User: The target is a bacterial MbtH family protein, and the binder is a nanobody, numbered sequentially along its chain.

Target sequence: MTLKGTQYKVVINHEEQYSIIPVDGRITLGWREVGKVGTQADCLKYIEEVWTDMKPSDRDRILLSIRGK

Starting nanobody: QVQLVETGGGLVQAGGSLRLSCAASGRSTGLNAMAWFRQAPGTEREFVALIYRGGSTNYADSVKGRFVISRDNDKNMAYLQMNSLKSEDTAIYYCGASPPGLVLLPGNLHIGLYWGQGTQVTVSS

Predicted starting complex, target first:
Amino acid sequence: MTLKGTQYKVVINHEEQYSIIPVDGRITLGWREVGKVGTQADCLKYIEEVWTDMKPSDRDRILLSIRGK
Amino acid sequence: QVQLVETGGGLVQAGGSLRLSCAASGRSTGLNAMAWFRQAPGTEREFVALIYRGGSTNYADSVKGRFVISRDNDKNMAYLQMNSLKSEDTAIYYCGASPPGLVLLPGNLHIGLYWGQGTQVTVSS
Repeated sequence: MTLKGTQYKVVINHEEQYSIIPVDGRITLGWREVGKVGTQADCLKYIEEVWTDMKPSDRDRILLSIRGK
Repeated sequence: QVQLVETGGGLVQAGGSLRLSCAASGRSTGLNAMAWFRQAPGTEREFVALIYRGGSTNYADSVKGRFVISRDNDKNMAYLQMNSLKSEDTAIYYCGASPPGLVLLPGNLHIGLYWGQGTQVTVSS
């Protein structure tokens, strides 16, 4: 159960993993804000929209391969 | 969105066993964490157990050695085997699941979960 109207923020680590913490919460070592704030539902929707199982380095390598065709 | 449906609740005598099941459906396949929480009347929902997609588990101290969480990733199912049940285990049990890419942080295990509607477990003496 989540509290309605409670504000949360989305955080990310270097492994492209996401989490959600209260907006005034201390950021765990190794995590950073992505700039998304909202209800838990807003933050979950954001994560579902932006998440990929492809690491940034893999994504860049694939994009470079496509461009080099 | 994820839909979660719990089954397997019921009335059981102290010392008995129950197995809870949670079926996940919806567009969000590949759920990262699946978890069980419980809530007795007049209390806040409390953590029971969680299991990540890779098999890593964590348990509340009050259930260690008695409860076992497991999952079937291909069927999007999680299970809670509850043994040696006590009257204190009486509660509504809720299944929770996180989307792919979301990791639950210590101290905030309840944040970032989709929730089911719950199933009642009643342990009589």

All structures and binding effects here are model predictions, not experimental findings. Estimate whether the nanobody swap V103A improves, impairs or maintains predicted binding.

Reply: It is predicted to impair binding. V103, in CDR3, rests against the target's Q17 and W31, while its backbone hydrogen bonds to Y18 and S19. With alanine, the binder has no reliable placement. Losing two methyl groups probably leaves too little contact to steady this stretch of loop. The starting design remains the parent sequence.

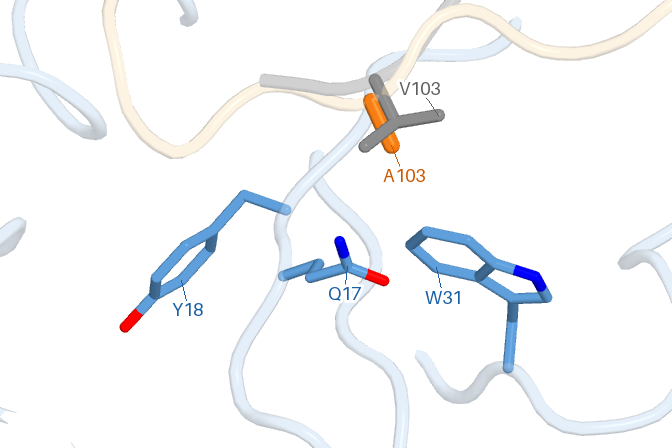
V103A beside the target's Q17, Y18 and W31, with the old side chain gray, the new one orange and target residues blue. Here and below, any dashes link polar atoms that lie close in one sampled model; the text goes by what most predictions agree on, which may be fewer bonds.

User: Up, down or flat: how does P100A affect predicted binding?

Reply: Up. Proline and alanine at this CDR3 position both lie against the target's W51, so the contacts don't explain the gain. Removing the proline ring may let the backbone settle more comfortably. P100A joins the parent sequence.

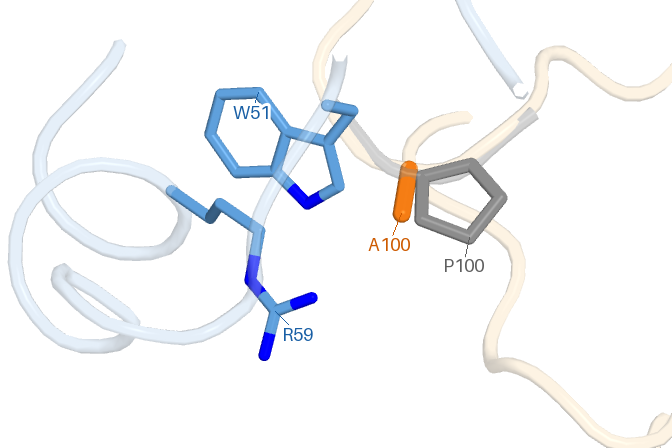
P100A near the target's W51 and R59, with the old binder laid onto the new pose.

User: Does the Y52S+P99Y+L102S design lose affinity for the target?

Reply: Yes, a large loss is predicted. In the parent's CDR3, P99 meets the target's L44 and E48, and L102 sits against I20 and I47. Y52, in CDR2, has no lasting contact. The variant cannot be placed with confidence. Serine gives up a hydrophobic contact and tyrosine may crowd the target helix, but their effects can't be separated.

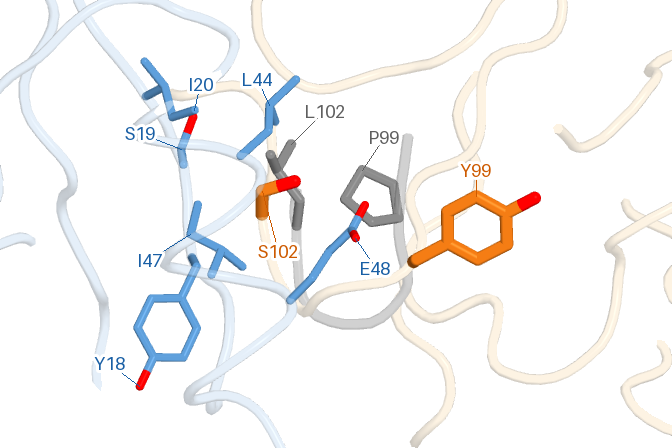
L102S and P99Y with the target's I20, L44, I47 and E48.

User: Would R27H+L102Q+I111M make this a weaker binder?

Reply: Yes, a much weaker one in the model. R27, in CDR1, has no consistent target contact in this parent, but L102 covers the target's I20 and I47, and I111 in CDR3 meets Y8, I20 and P22. No dependable complex emerges after the swaps. A polar glutamine and a more flexible methionine could both disturb the hydrophobic contacts around I20.

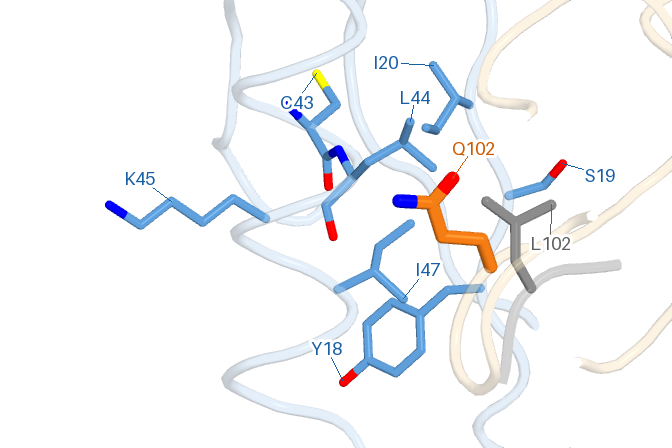
L102Q near the target's I20, L44 and I47, with the variant laid onto the earlier design's pose.

User: Does R53N strengthen binding?

Reply: No, predicted binding gets far weaker. Neither arginine nor asparagine at this CDR2 position holds a contact with the target, though the binder sits differently after the swap. The contacts leave the loss unexplained, and the parent sequence stays unchanged.

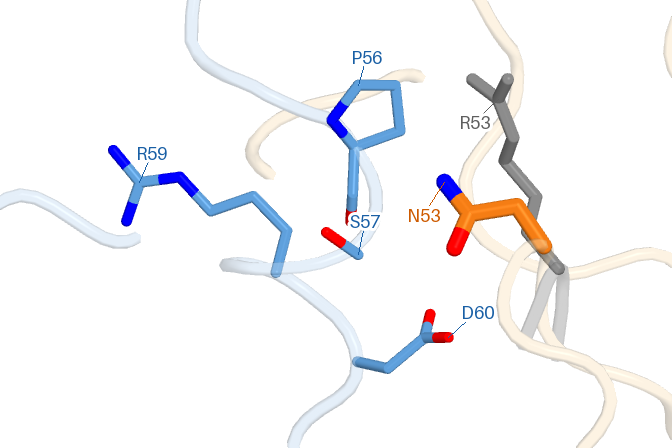
R53N with the target's P56, S57, R59 and D60.

User: Would Y114N bind less well than the parent sequence?

Reply: Yes, far less well, according to the prediction. Y114, in CDR3, lies against L44 and E48 on a target helix and hydrogen bonds to E48. With asparagine, the binding arrangement becomes uncertain. Asparagine can form hydrogen bonds too, but it probably lacks the reach and broad surface of the tyrosine ring.

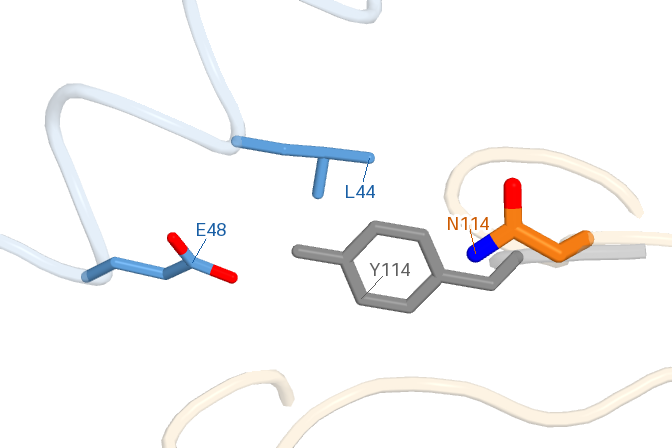
Y114N beside the target's L44 and E48.

User: Is R53N+G101Q+N108Y expected to improve, impair or maintain binding?

Reply: It is predicted to improve binding. In CDR3, Q101 keeps glycine's backbone hydrogen bond to the target's Y18. Its side chain adds a hydrogen bond to the backbone of I47 and nestles among I47, W51 and I62. Y108 lies against the target's I21 and P22, where asparagine only grazed P22.

The binder also repositions. Its N32 and N53 now meet the target's I66, G54 bonds to the I66 backbone, and Y52 reaches K69. It gives up contacts from P99 to the target's E48, L102 to I47 and L113 to Q40. R53N was unfavorable alone, so context evidently matters, but this design can't assign credit. All three swaps enter the parent sequence.

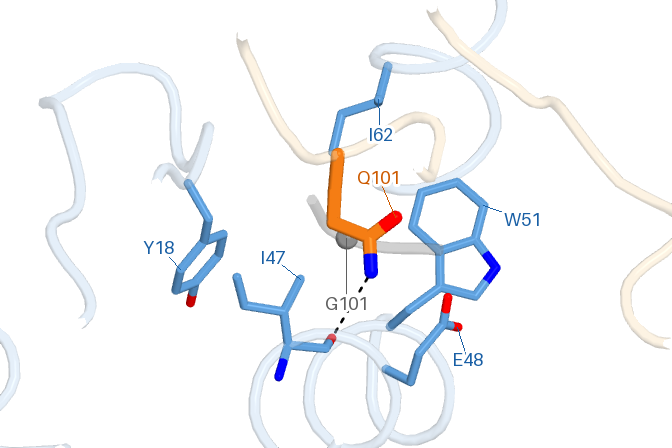
G101Q among the target's Y18, I47, W51 and I62.

User: Does predicted binding go up, go down or stay flat with N32R+Q101H+Y114F?

Reply: Down, by a lot. H101 still touches the target's I47 and W51, and meets E48, but loses both of glutamine's hydrogen bonds. F114 lacks the hydroxyl for bonding to E48 and no longer stays on the target. R32, in CDR1, leaves the target's I66 and only skims Q17. The CDR2 contacts with I66 and K69 go too, and a few new ones from L102 and Y108 apparently can't compensate. No single swap can be blamed.

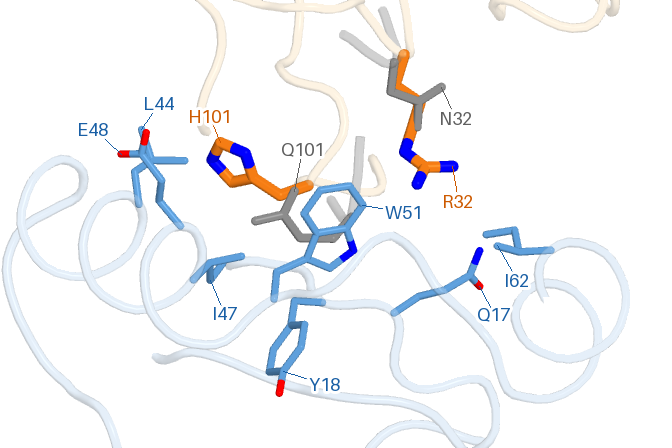
Q101H and N32R with the target's Q17, Y18, I47 and W51.

User: Does the R27S design lose affinity?

Reply: Yes, it is predicted to lose affinity. In the current parent, R27 forms a salt bridge with the target's E48. Serine is short and uncharged and makes no lasting contact, which probably accounts for the drop. The backbone bond from the binder's G54 to the target's I66 also disappears.

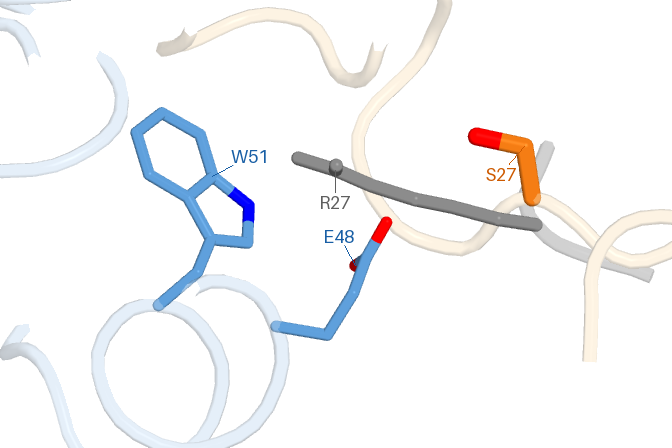
R27S near the target's E48 and W51.

User: Can you tell me whether V103L makes a weaker binder?

Reply: It makes a much weaker one in the prediction. Valine fits against the target's Q17 and W31 with its backbone bonded to Y18 and S19, whereas leucine yields no trustworthy complex. Since smaller alanine also fared worse, shape seems to matter here. Valine branches close to the backbone, which suits an extended chain running along a target strand.

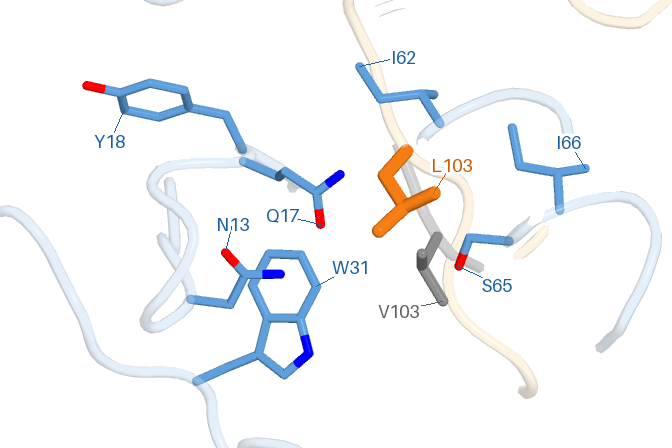
V103L with the target's Q17, Y18 and W31.

User: Does Q101G strengthen binding to the target?

Reply: No, modelled binding becomes far weaker. Glycine keeps the backbone bond to the target's Y18 but loses the bond to I47 and the side-chain contacts with I47, W51 and I62. The binder's P99 and L102 regain their earlier contacts, while Y52, N53 and G54 let go of the target's I66 and K69. This reversal isolates Q101 as important to the parent, perhaps because it also holds the binder where CDR2 can reach the target.

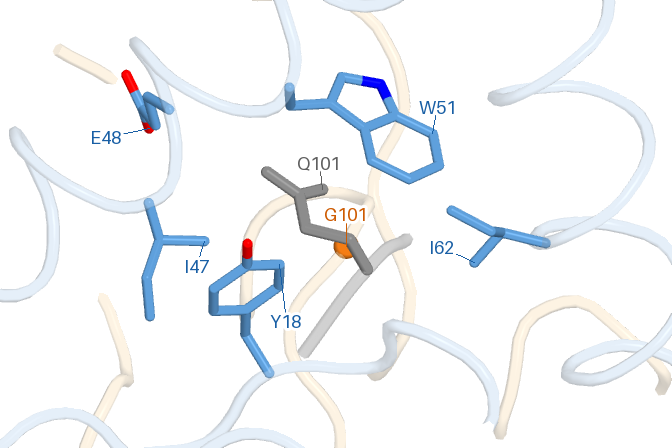
Q101G with the target's Y18, I47, W51 and I62.

User: Would T29D bind less well than the parent sequence?

Reply: No, it is expected to bind better. Threonine at this CDR1 position brushes the target's W51 and L63, and aspartate brushes only L63. No new bond from D29 explains the gain, though an effect on the loop's shape or charge is possible. T29D is carried forward into the parent sequence.

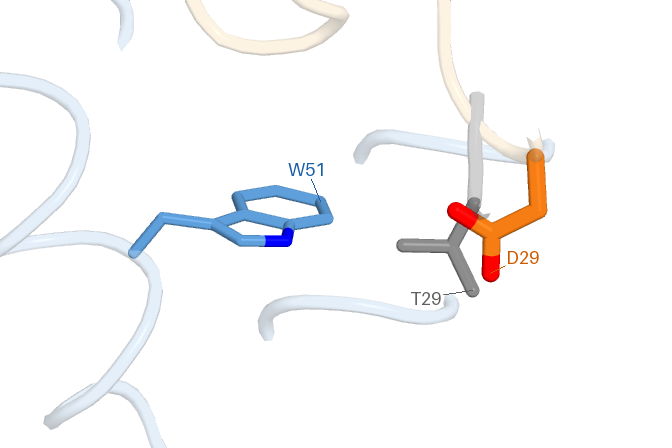
T29D near the target's W51.

User: Estimate whether G30S improves, impairs or maintains predicted binding.

Reply: It is expected to impair binding. G30, in CDR1, makes glancing contact with the target's L63, and serine adds an equally faint touch on W51. That doesn't explain the loss. The loop may need a backbone conformation that glycine adopts more easily.

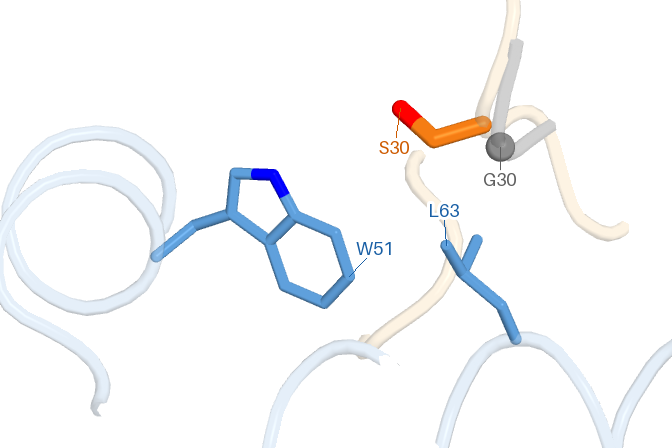
G30S beside the target's W51 and L63.

User: Up, down or flat for N53L+S56D+L102Q?

Reply: Predicted binding goes sharply down. In the parent, N53 meets the target's I66, S56 in CDR2 hydrogen bonds to the backbone of K69, and L102 rests on I20. The variant has no well-defined position on the target. Every design with a polar residue at 102 has fared badly, which fits a need for hydrophobic contact, but each carried other swaps too.

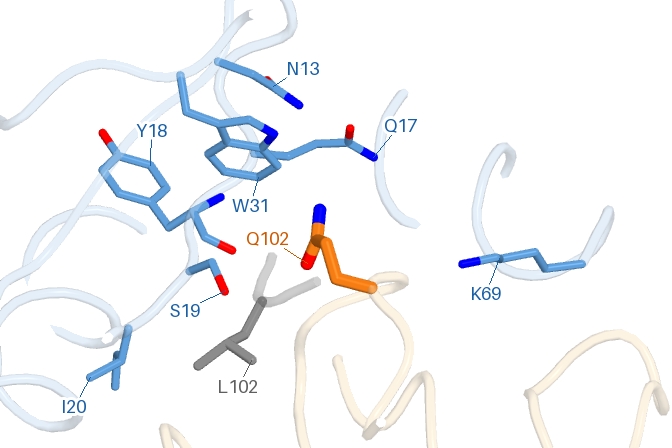
L102Q near the target's Y18, S19 and I20, with the variant laid onto the earlier design's pose.

User: Does G55R+V103I+L113F cost any affinity?

Reply: Yes, the predicted cost is large. G55, in CDR2, only grazes the target's K69, and L113, in CDR3, lightly touches Q40 and L44, while V103 sits against Q17 and W31. The enlarged side chains give no convincing complex. Isoleucine keeps valine's branching, but its extra carbon may not fit. Arginine beside the target's lysine, or the bulkier phenylalanine, could also be responsible.

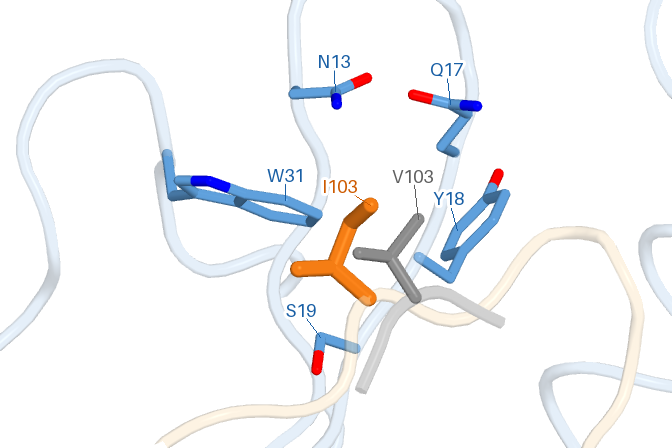
V103I near the target's Q17, Y18 and W31, with the variant laid onto the earlier design's pose.

User: Is the binder any weaker with R27L?

Reply: Yes, it is computed to be much weaker. R27 now rests against the target's W51 as well as pairing with E48. With leucine, the binder's placement is unresolved. Leucine could suit a tryptophan ring but cannot form a salt bridge, so along with serine it suggests that arginine's charge and reach matter.

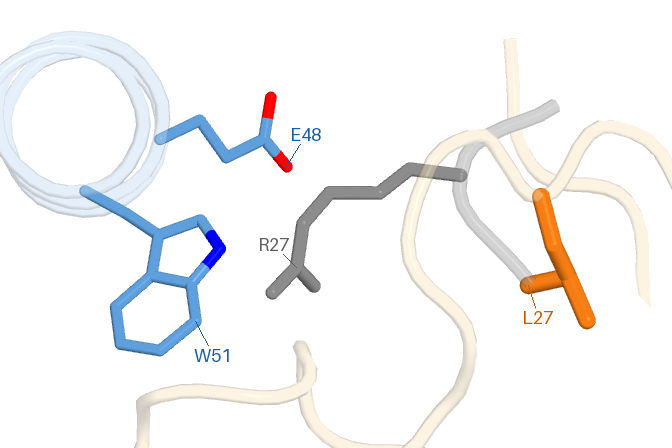
R27L beside the target's E48 and W51.

User: With D29 in the parent sequence, does Q101G strengthen binding?

Reply: No, predicted binding again falls steeply. Glutamine hydrogen bonds to the backbones of the target's Y18 and I47 and lies against I47 and W51. Glycine only skims Y18 and W51. The binder's L102 regains the target's I47, but R27 leaves W51, and N53 and G54 leave I66. Q101 appears to support contacts well beyond its own.

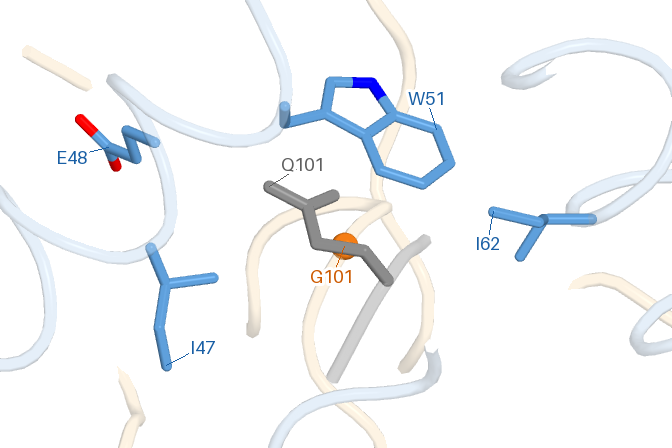
Q101G among the target's I47, E48, W51 and I62.

User: Would R27E+D29S+G30L bind less well than the parent sequence?

Reply: Yes, far less well in the model. E27 loses arginine's contacts with the target's E48 and W51, and its negative charge may be repelled by E48. S29 drops a faint contact with L63, and the binder's Y114 no longer lies against E48. L30 does gain contact with the target's L63 and R67, apparently too little to compensate. The charge reversal is a plausible cause, though it isn't isolated.

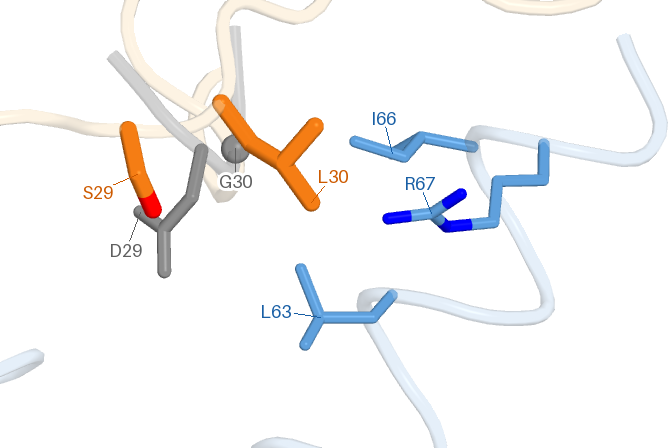
G30L and D29S with the target's L63, I66 and R67.

User: Which design comes out best overall?

Reply: The one carrying T29D+R53N+P100A+G101Q+N108Y. It is predicted to bind far better than the starting nanobody, with a confidently modelled interface.

Final sequence: QVQLVETGGGLVQAGGSLRLSCAASGRSDGLNAMAWFRQAPGTEREFVALIYNGGSTNYADSVKGRFVISRDNDKNMAYLQMNSLKSEDTAIYYCGASPAQLVLLPGYLHIGLYWGQGTQVTVSS

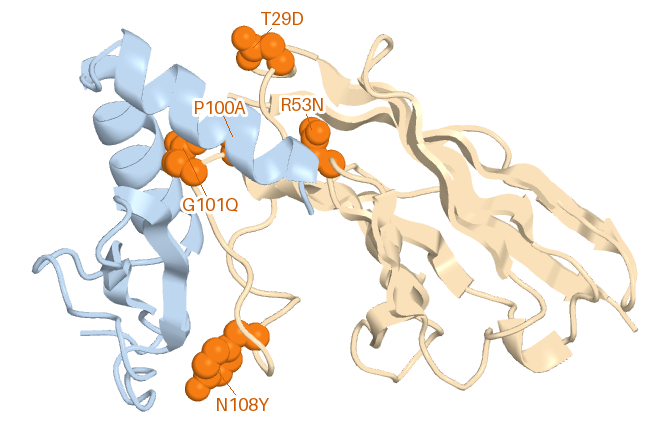
The final complex, with the target pale blue, the binder pale orange and the side chains that differ from the start as orange spheres.

User: What does this target want from a binder?

Reply: The predictions favor a CDR3 that bonds backbone to backbone with the target's Y18, through binder positions 101 and 103. Position 101 does best with glutamine, which bonds to the target's I47 backbone and lies against W51. Position 103 favors valine, with alanine too small and leucine apparently the wrong shape. At 100, alanine is preferred to proline.

Around these, the binder's L102, L105, Y108 and I111 offer hydrophobic surface to the target's S19 to P22 stretch, Y8 and W31, though none was tested alone. The target's E48 favors two partners, a positively charged arginine at binder position 27 and a hydrogen-bonding tyrosine at 114. CDR2 extends the interface to the target's I66 and K69, with N53 favored only alongside other swaps. In CDR1, aspartate at 29 and glycine at 30 are preferred for reasons the contacts don't reveal.

The predictions argue against removing or reversing the charge at 27, stripping the side chain from 101, resizing 103 or shortening 114. Less certainly, they also disfavor polar residues at 102.